Scientist: A lone phenylalanine sits on a strand in this site on the molybdopterin synthase sulfur carrier subunit.

The target reads: MNIEVTFFAIYRERIGKNKHTVHLPEKANVANLVSAIRTEFPLIAPPSVNIVVAVNAEYAEETDMLHEGDDVCLIPPVSGG

The starting minibinder reads: SEFEREAAELAGIFDEEELRDPRVLALIVARLREKAKSVPRPREFYRRMLRHFPPRAREALARLLSQ

Predicted starting complex, target first:
Amino acid sequence: MNIEVTFFAIYRERIGKNKHTVHLPEKANVANLVSAIRTEFPLIAPPSVNIVVAVNAEYAEETDMLHEGDDVCLIPPVSGG
Amino acid sequence: SEFEREAAELAGIFDEEELRDPRVLALIVARLREKAKSVPRPREFYRRMLRHFPPRAREALARLLSQ
């Protein structure tokens, strides 16, 4: 399946574009998407930094399954209080 | 306050065009609602946090938070 990913903020700046299509196995989750992104764009974030993912405008967990047509965004983490 | 600093950071992460994107606004709302769970006066908290956003984004966020 093909997932269109939108990069916001610092990820958009680092990648140099705001959209990218990720090709994933038919039964893939958010963790698989993040791994594919890091492989293709090694400079997107340090290995120790979690990449926050939103699916259909809702924050997602790494184990959440993806489906064709899902609207995926990568959001920089915000420092906690 | 730490919440004020976090709101300012959140408002500064996105550029003005991104702050018009419904997905970005929805995610900001979700973050603010999560933080509001730990405050005694959520409506006052929202009003204070929204001061850090540009006027157009502030109006849109206020509308979403009232739902």

Colleague: Every structure and binding outcome here comes from computation, and nothing is measured.

Scientist: The binder first takes p.Phe14Leu and p.Arg23Lys. Its loop residue Phe14 touches target Phe8 and Ile75. Its Arg23, on helix 3, forms a salt bridge with target Asp71, hydrogen-bonds to target Thr6 and lies against target Ala57 and Cys73. Any binding benefit?

Colleague: None. The pair is a predicted liability, so the starting design stays. No reliable placement emerges. Both side chains shrink and may fall short of their partners, but their effects can't be separated.

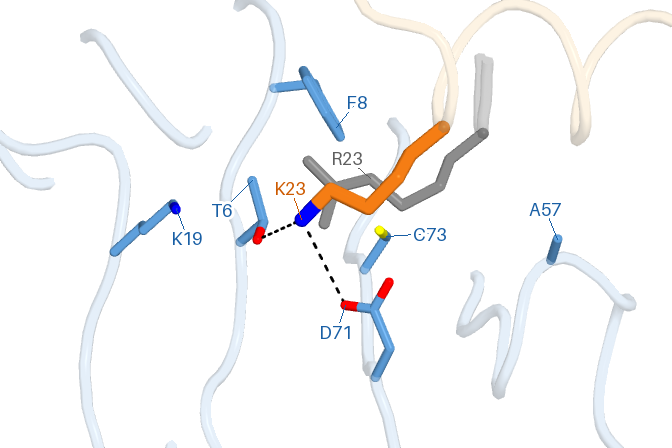
Binder p.Arg23Lys near target Thr6, Asp71 and Cys73, with the old side chain gray, the new one orange and target residues blue. Throughout, dashed lines are the polar contacts of just the one model drawn; the description keeps to bonds found in a majority of the models.

Scientist: Next come p.Glu9Asp and p.Lys35Met. On helix 1, binder Glu9 touches target Val78 and hydrogen-bonds to the backbone and side chain of target Ser79. Binder Lys35 has no lasting contact. Stronger binder or weaker?

Colleague: Neither; predicted binding is about equivalent, and the pair isn't kept. Aspartate makes the same contacts, so a shorter carboxylate apparently suffices.

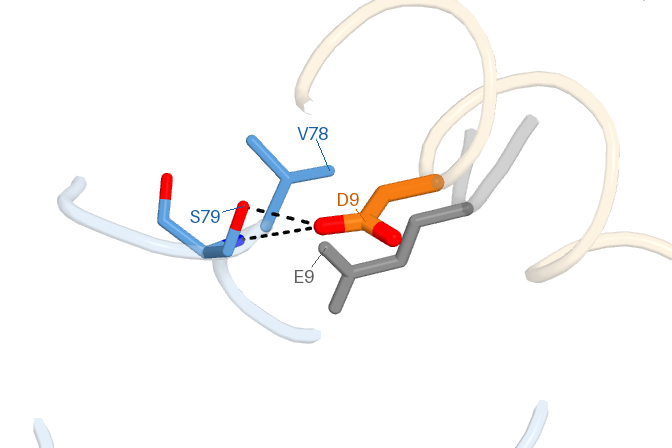
Binder p.Glu9Asp beside target Val78 and Ser79.

Scientist: Binder Leu27, on helix 3, rests against target Ala54, Glu58, Tyr59 and Ile75. Does p.Leu27Lys, with p.Arg23Leu at the salt bridge, weaken or strengthen binding?

Colleague: It weakens predicted binding greatly, and no dependable complex appears. Leucine cannot pair with a carboxylate, and lysine probably brings charge onto a mostly nonpolar patch.

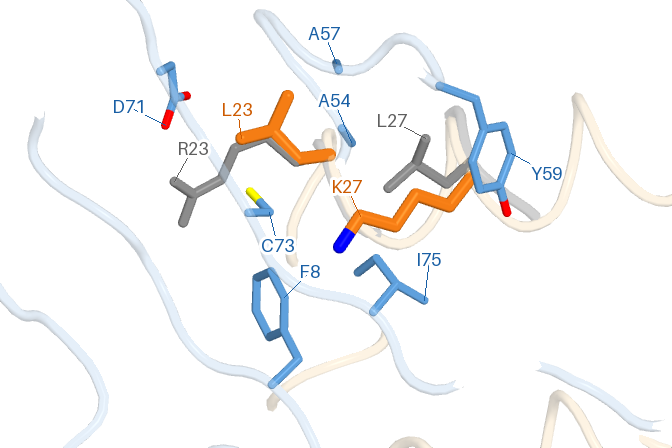
Binder p.Leu27Lys and p.Arg23Leu, overlaid on the earlier pose, near target Tyr59, Asp71 and Ile75.

Scientist: On helix 2, binder Glu18 touches target Phe8, hydrogen-bonds to the target's Ala9 backbone and pairs with target Arg12. Binder Val24, on helix 3, meets the same phenylalanine. Would p.Glu18Asp with p.Val24Ile compromise the hold?

Colleague: Unlikely; the modelled hold tightens, making this the best design so far. Aspartate keeps those contacts and isoleucine adds target Ile75, though binder Phe14 leaves target Phe8. The extra carbon may fill a gap, but either substitution could be responsible.

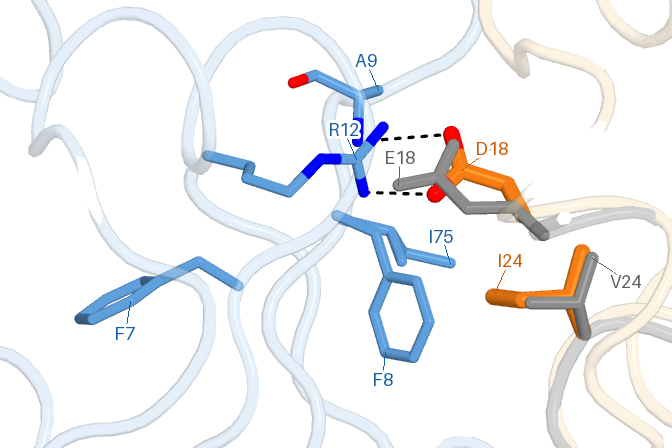
Binder p.Glu18Asp and p.Val24Ile with target Phe8, Ala9, Arg12 and Ile75.

Scientist: Building on that, any benefit from p.Asp15Trp and p.Arg23Asn? The binder's loop residue Asp15 pairs with target Arg12, as its Arg23 does with target Asp71.

Colleague: None; they are a large predicted liability. The binder's position becomes uncertain, plausibly because neutral side chains can't form either salt bridge.

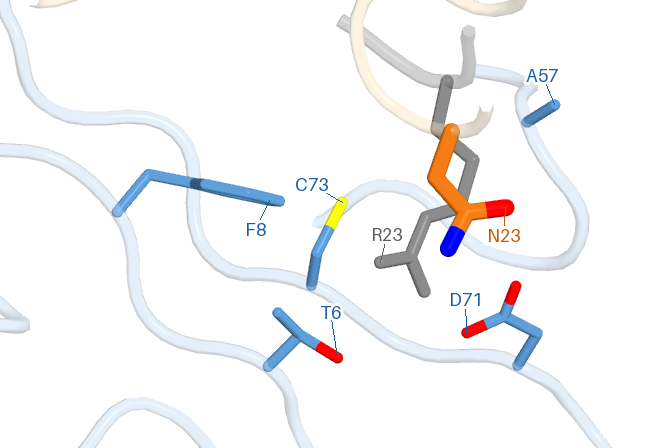
Binder p.Arg23Asn near target Thr6, Ala57 and Asp71.

Scientist: Now p.Glu6Tyr and p.Leu27Arg. Binder Glu6, on helix 1, leans on target Val78, and binder Leu27 on target Ala54, Glu58 and Tyr59. Is this variant stronger or weaker than the best design so far?

Colleague: Far weaker in the prediction, with no trustworthy arrangement to inspect. Charge may again suit the leucine's patch poorly, though the bulky tyrosine could contribute.

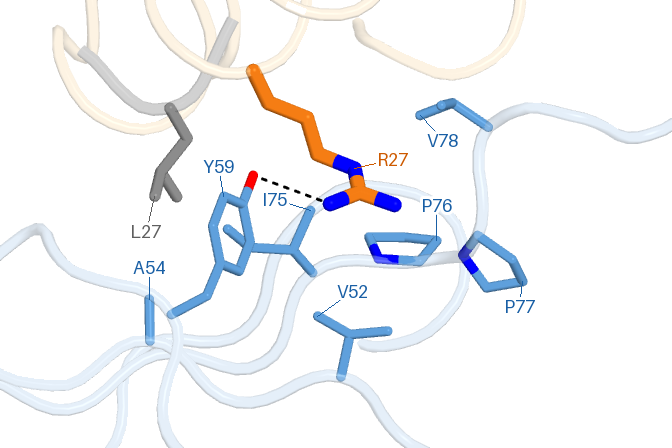
Binder p.Leu27Arg near target Ala54, Tyr59 and Ile75.

Scientist: At the start of helix 1, binder Glu2 only grazes target Gly80, and binder Phe3 has no persistent partner. Do p.Glu2Asp and p.Phe3His weaken or strengthen binding?

Colleague: They strengthen predicted binding, and both carry forward. Neither new residue steadily touches the target, so the contacts don't explain the gain.

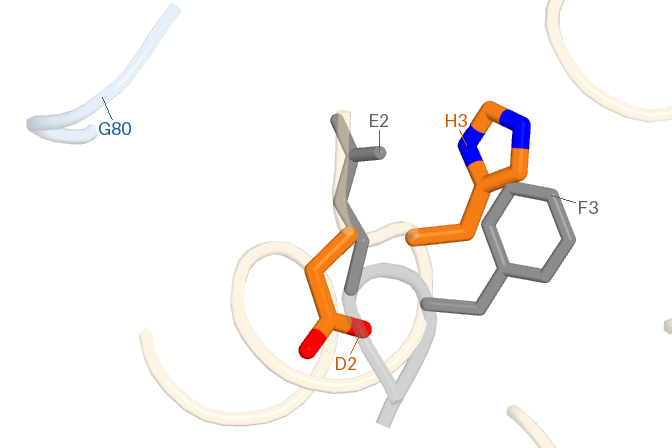
Binder p.Glu2Asp and p.Phe3His with target Gly80.

Scientist: Would p.Glu6Thr and p.Asp15Ser compromise the hold? They replace the glutamate against target Val78 and the aspartate paired with target Arg12.

Colleague: Unlikely; it is expected to tighten, and both are kept. Threonine just brushes target Val78 and Ser79, while serine hydrogen-bonds to target Arg12. Binder Arg31 also gains a hydrogen bond to the target's Gly81 backbone. The lost salt bridge seems dispensable, perhaps because binder Asp18 already supplies one.

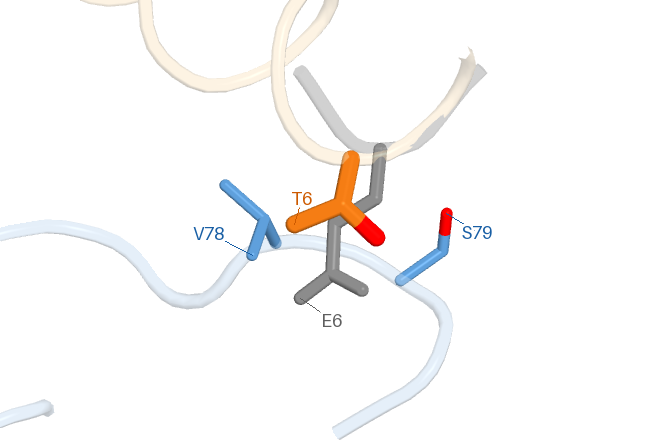
Binder p.Glu6Thr beside target Val78 and Ser79.

Scientist: This round brings p.Arg23Leu and p.Leu27Val. The arginine still pairs with target Asp71, and the old leucine covers target Ala54, Ala57, Glu58 and Tyr59. Any benefit?

Colleague: None; predicted binding falls sharply, without a clear docking position. Valine is nonpolar but may be too short, although losing the arginine could account for everything.

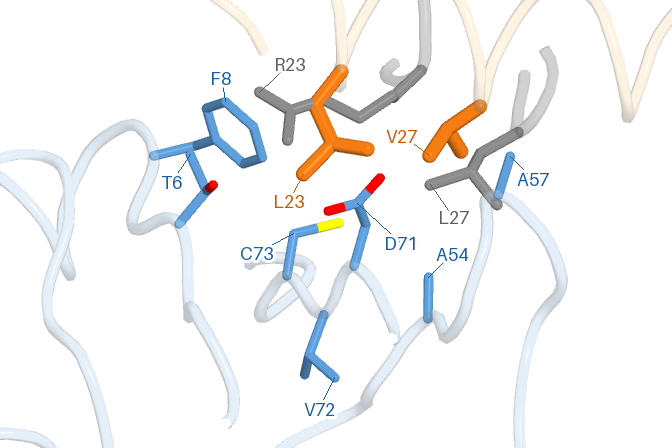
Binder p.Leu27Val and p.Arg23Leu near target Ala54, Ala57 and Asp71.

Scientist: And p.Glu9Thr with p.Arg23His, replacing the partners of target Ser79 and Asp71? Stronger or weaker?

Colleague: Much weaker, as computed, and the complex is unresolved. Threonine probably can't reproduce the carboxylate's hydrogen bonds, and histidine is shorter than arginine and mostly neutral.

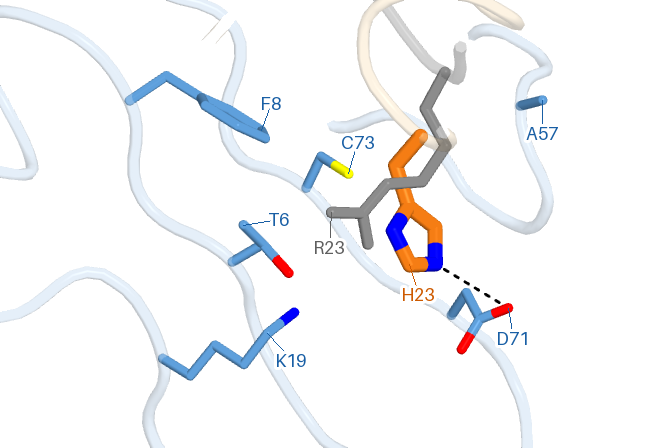
Binder p.Arg23His near target Thr6, Asp71 and Cys73.

Scientist: The binder's loop residue Asp21 touches target Phe8. Does p.Asp21Leu, with p.Arg23Phe opposite target Asp71, weaken or strengthen binding?

Colleague: It weakens modelled binding severely, leaving no credible placement. Added nonpolar surface apparently can't make up for the polar groups removed.

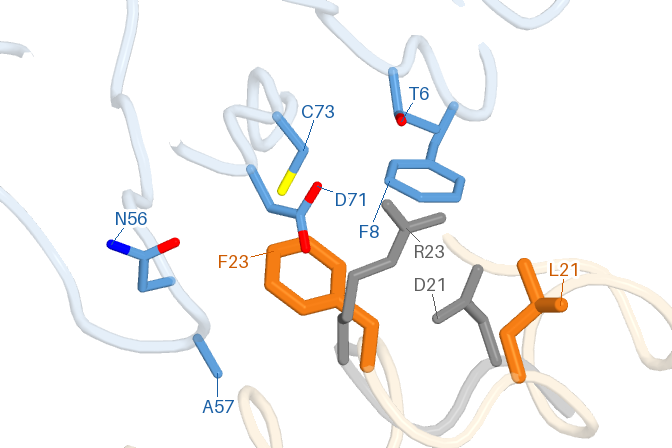
Binder p.Arg23Phe and p.Asp21Leu near target Phe8, Ala57 and Asp71.

Scientist: Would p.Arg23Leu and p.Arg31Ile compromise the hold? These helix 3 arginines reach target Asp71 and the target's Gly81 backbone, respectively.

Colleague: Yes, the predicted loss is large. The new contacts can't be read reliably, but neither replacement side chain can donate a hydrogen bond, which may explain it.

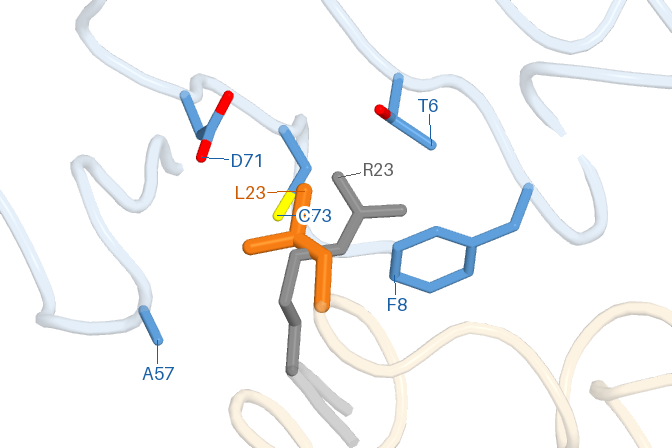
Binder p.Arg23Leu near target Ala57, Asp71 and Cys73.

Scientist: Binder Ile13, on helix 1, sits against target Pro76. Any benefit from p.Ile13Met together with p.Arg31Val, which replaces the partner of target Gly81?

Colleague: None; it's a major predicted liability, with no settled binding geometry. The missing hydrogen bond might matter, as might valine's poor fit in helices, but this round can't clear the methionine.

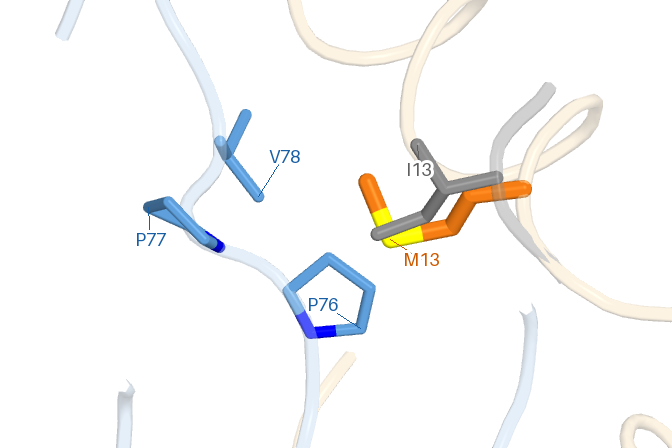
Binder p.Ile13Met beside target Pro76, Pro77 and Val78.

Scientist: Take p.Leu10Ile and p.Leu27Tyr. Binder Leu10, on helix 1, touches target Val78, and binder Leu27 covers the patch around target Ala54 and Tyr59. A stronger binder or a weaker one?

Colleague: A far weaker one by prediction, and it can't be placed with confidence. Tyrosine may crowd that patch, or isoleucine's branching may disturb helix 1.

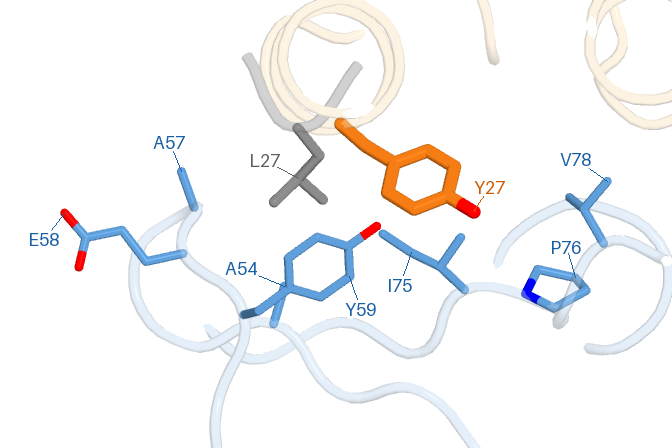
Binder p.Leu27Tyr near target Ala54, Glu58 and Tyr59.

Scientist: Do p.Leu10Met and p.Ile13Met, at the contacts with target Val78 and Pro76, weaken or strengthen binding?

Colleague: They strengthen computed binding, giving a new best design so far. Both contacts survive, binder Met13 also reaches target Val78, and binder Thr6 settles against that valine. Flexible methionines may mould to this target loop. That casts suspicion on p.Arg31Val in the earlier pairing, though binder Met13 now has a different neighbour.

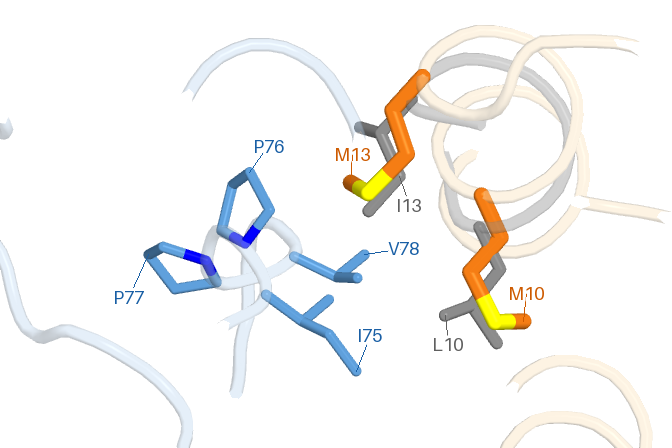
Binder p.Ile13Met and p.Leu10Met with target Pro76 and Val78.

Scientist: Would p.Glu9Leu and p.Ile24Val compromise the hold? The glutamate hydrogen-bonds to target Ser79, and the isoleucine spans target Phe8 and Ile75.

Colleague: Yes, the modelled hold loosens greatly. The new leucine loses the hydrogen bonds and merely skims target Val78, while valine keeps only target Phe8. Those losses probably outweigh the fresh packing of binder Arg23 on target Thr6 and binder Leu27 on target Ile75.

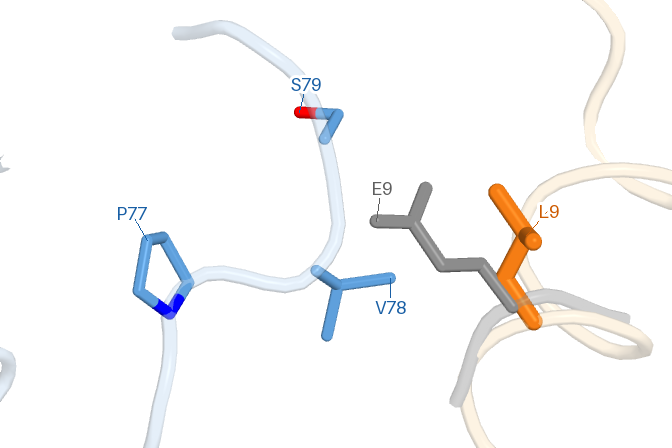
Binder p.Glu9Leu beside target Pro77, Val78 and Ser79.

Scientist: Any benefit from p.Thr6Glu and p.Arg23Ala? Binder Thr6 touches target Val78, while binder Arg23 lies along target Ala57 and Cys73 and pairs with target Asp71.

Colleague: None; predicted binding drops steeply, and no convincing complex forms. Earlier designs accommodate that glutamate, so cutting back the arginine is the likelier cause.

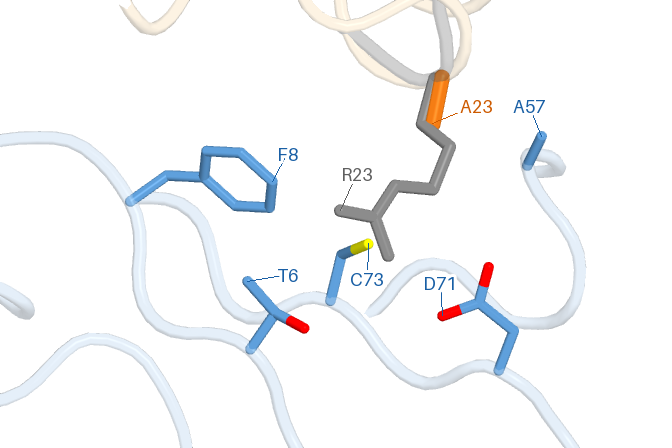
Binder p.Arg23Ala, overlaid on the earlier pose, near target Ala57, Asp71 and Cys73.

Scientist: Which design comes out best overall?

Colleague: The one carrying p.Glu2Asp, p.Phe3His, p.Glu6Thr, p.Leu10Met, p.Ile13Met, p.Asp15Ser, p.Glu18Asp and p.Val24Ile. It is predicted to bind far better than the start, with a confidently modelled interface.

Its sequence is: SDHERTAAEMAGMFSEEDLRDPRILALIVARLREKAKSVPRPREFYRRMLRHFPPRAREALARLLSQ

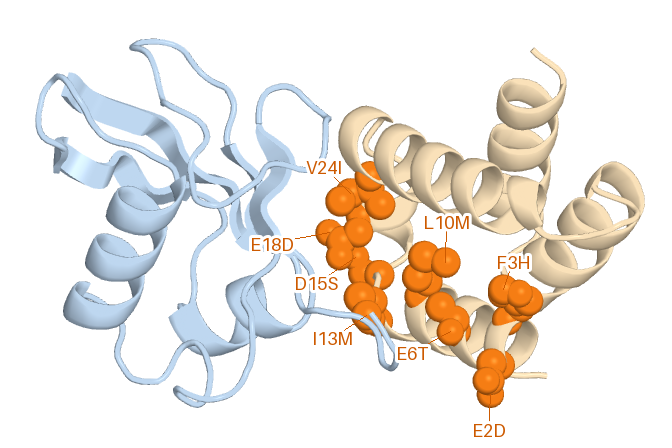
The whole final complex, with the target pale blue, the binder pale orange and side chains that differ from the start as orange spheres.

Scientist: So what does this target want from a binder?

Colleague: The predictions favor nonpolar packing flanked by polar anchors. For packing, they favor binder Phe14 and Ile24 around target Phe8, Ala9 and Ile75, binder Leu27 against target Ala54 and Tyr59, and methionines at binder positions 10 and 13 along target Pro76 and Val78. For anchors, they favor binder Arg23 facing target Asp71, a carboxylate at binder position 9 for target Ser79, and binder Asp18 and Ser15 at target Arg12.

They disfavor replacing binder Arg23, since every such variant fares worse, even with lysine. They also disfavor charged, shorter or aromatic residues at binder position 27, losing the acid at position 9, and branched nonpolar residues at position 31. Because the substitutions all come in pairs, each preference is an inference, best supported for binder Arg23 and Leu27.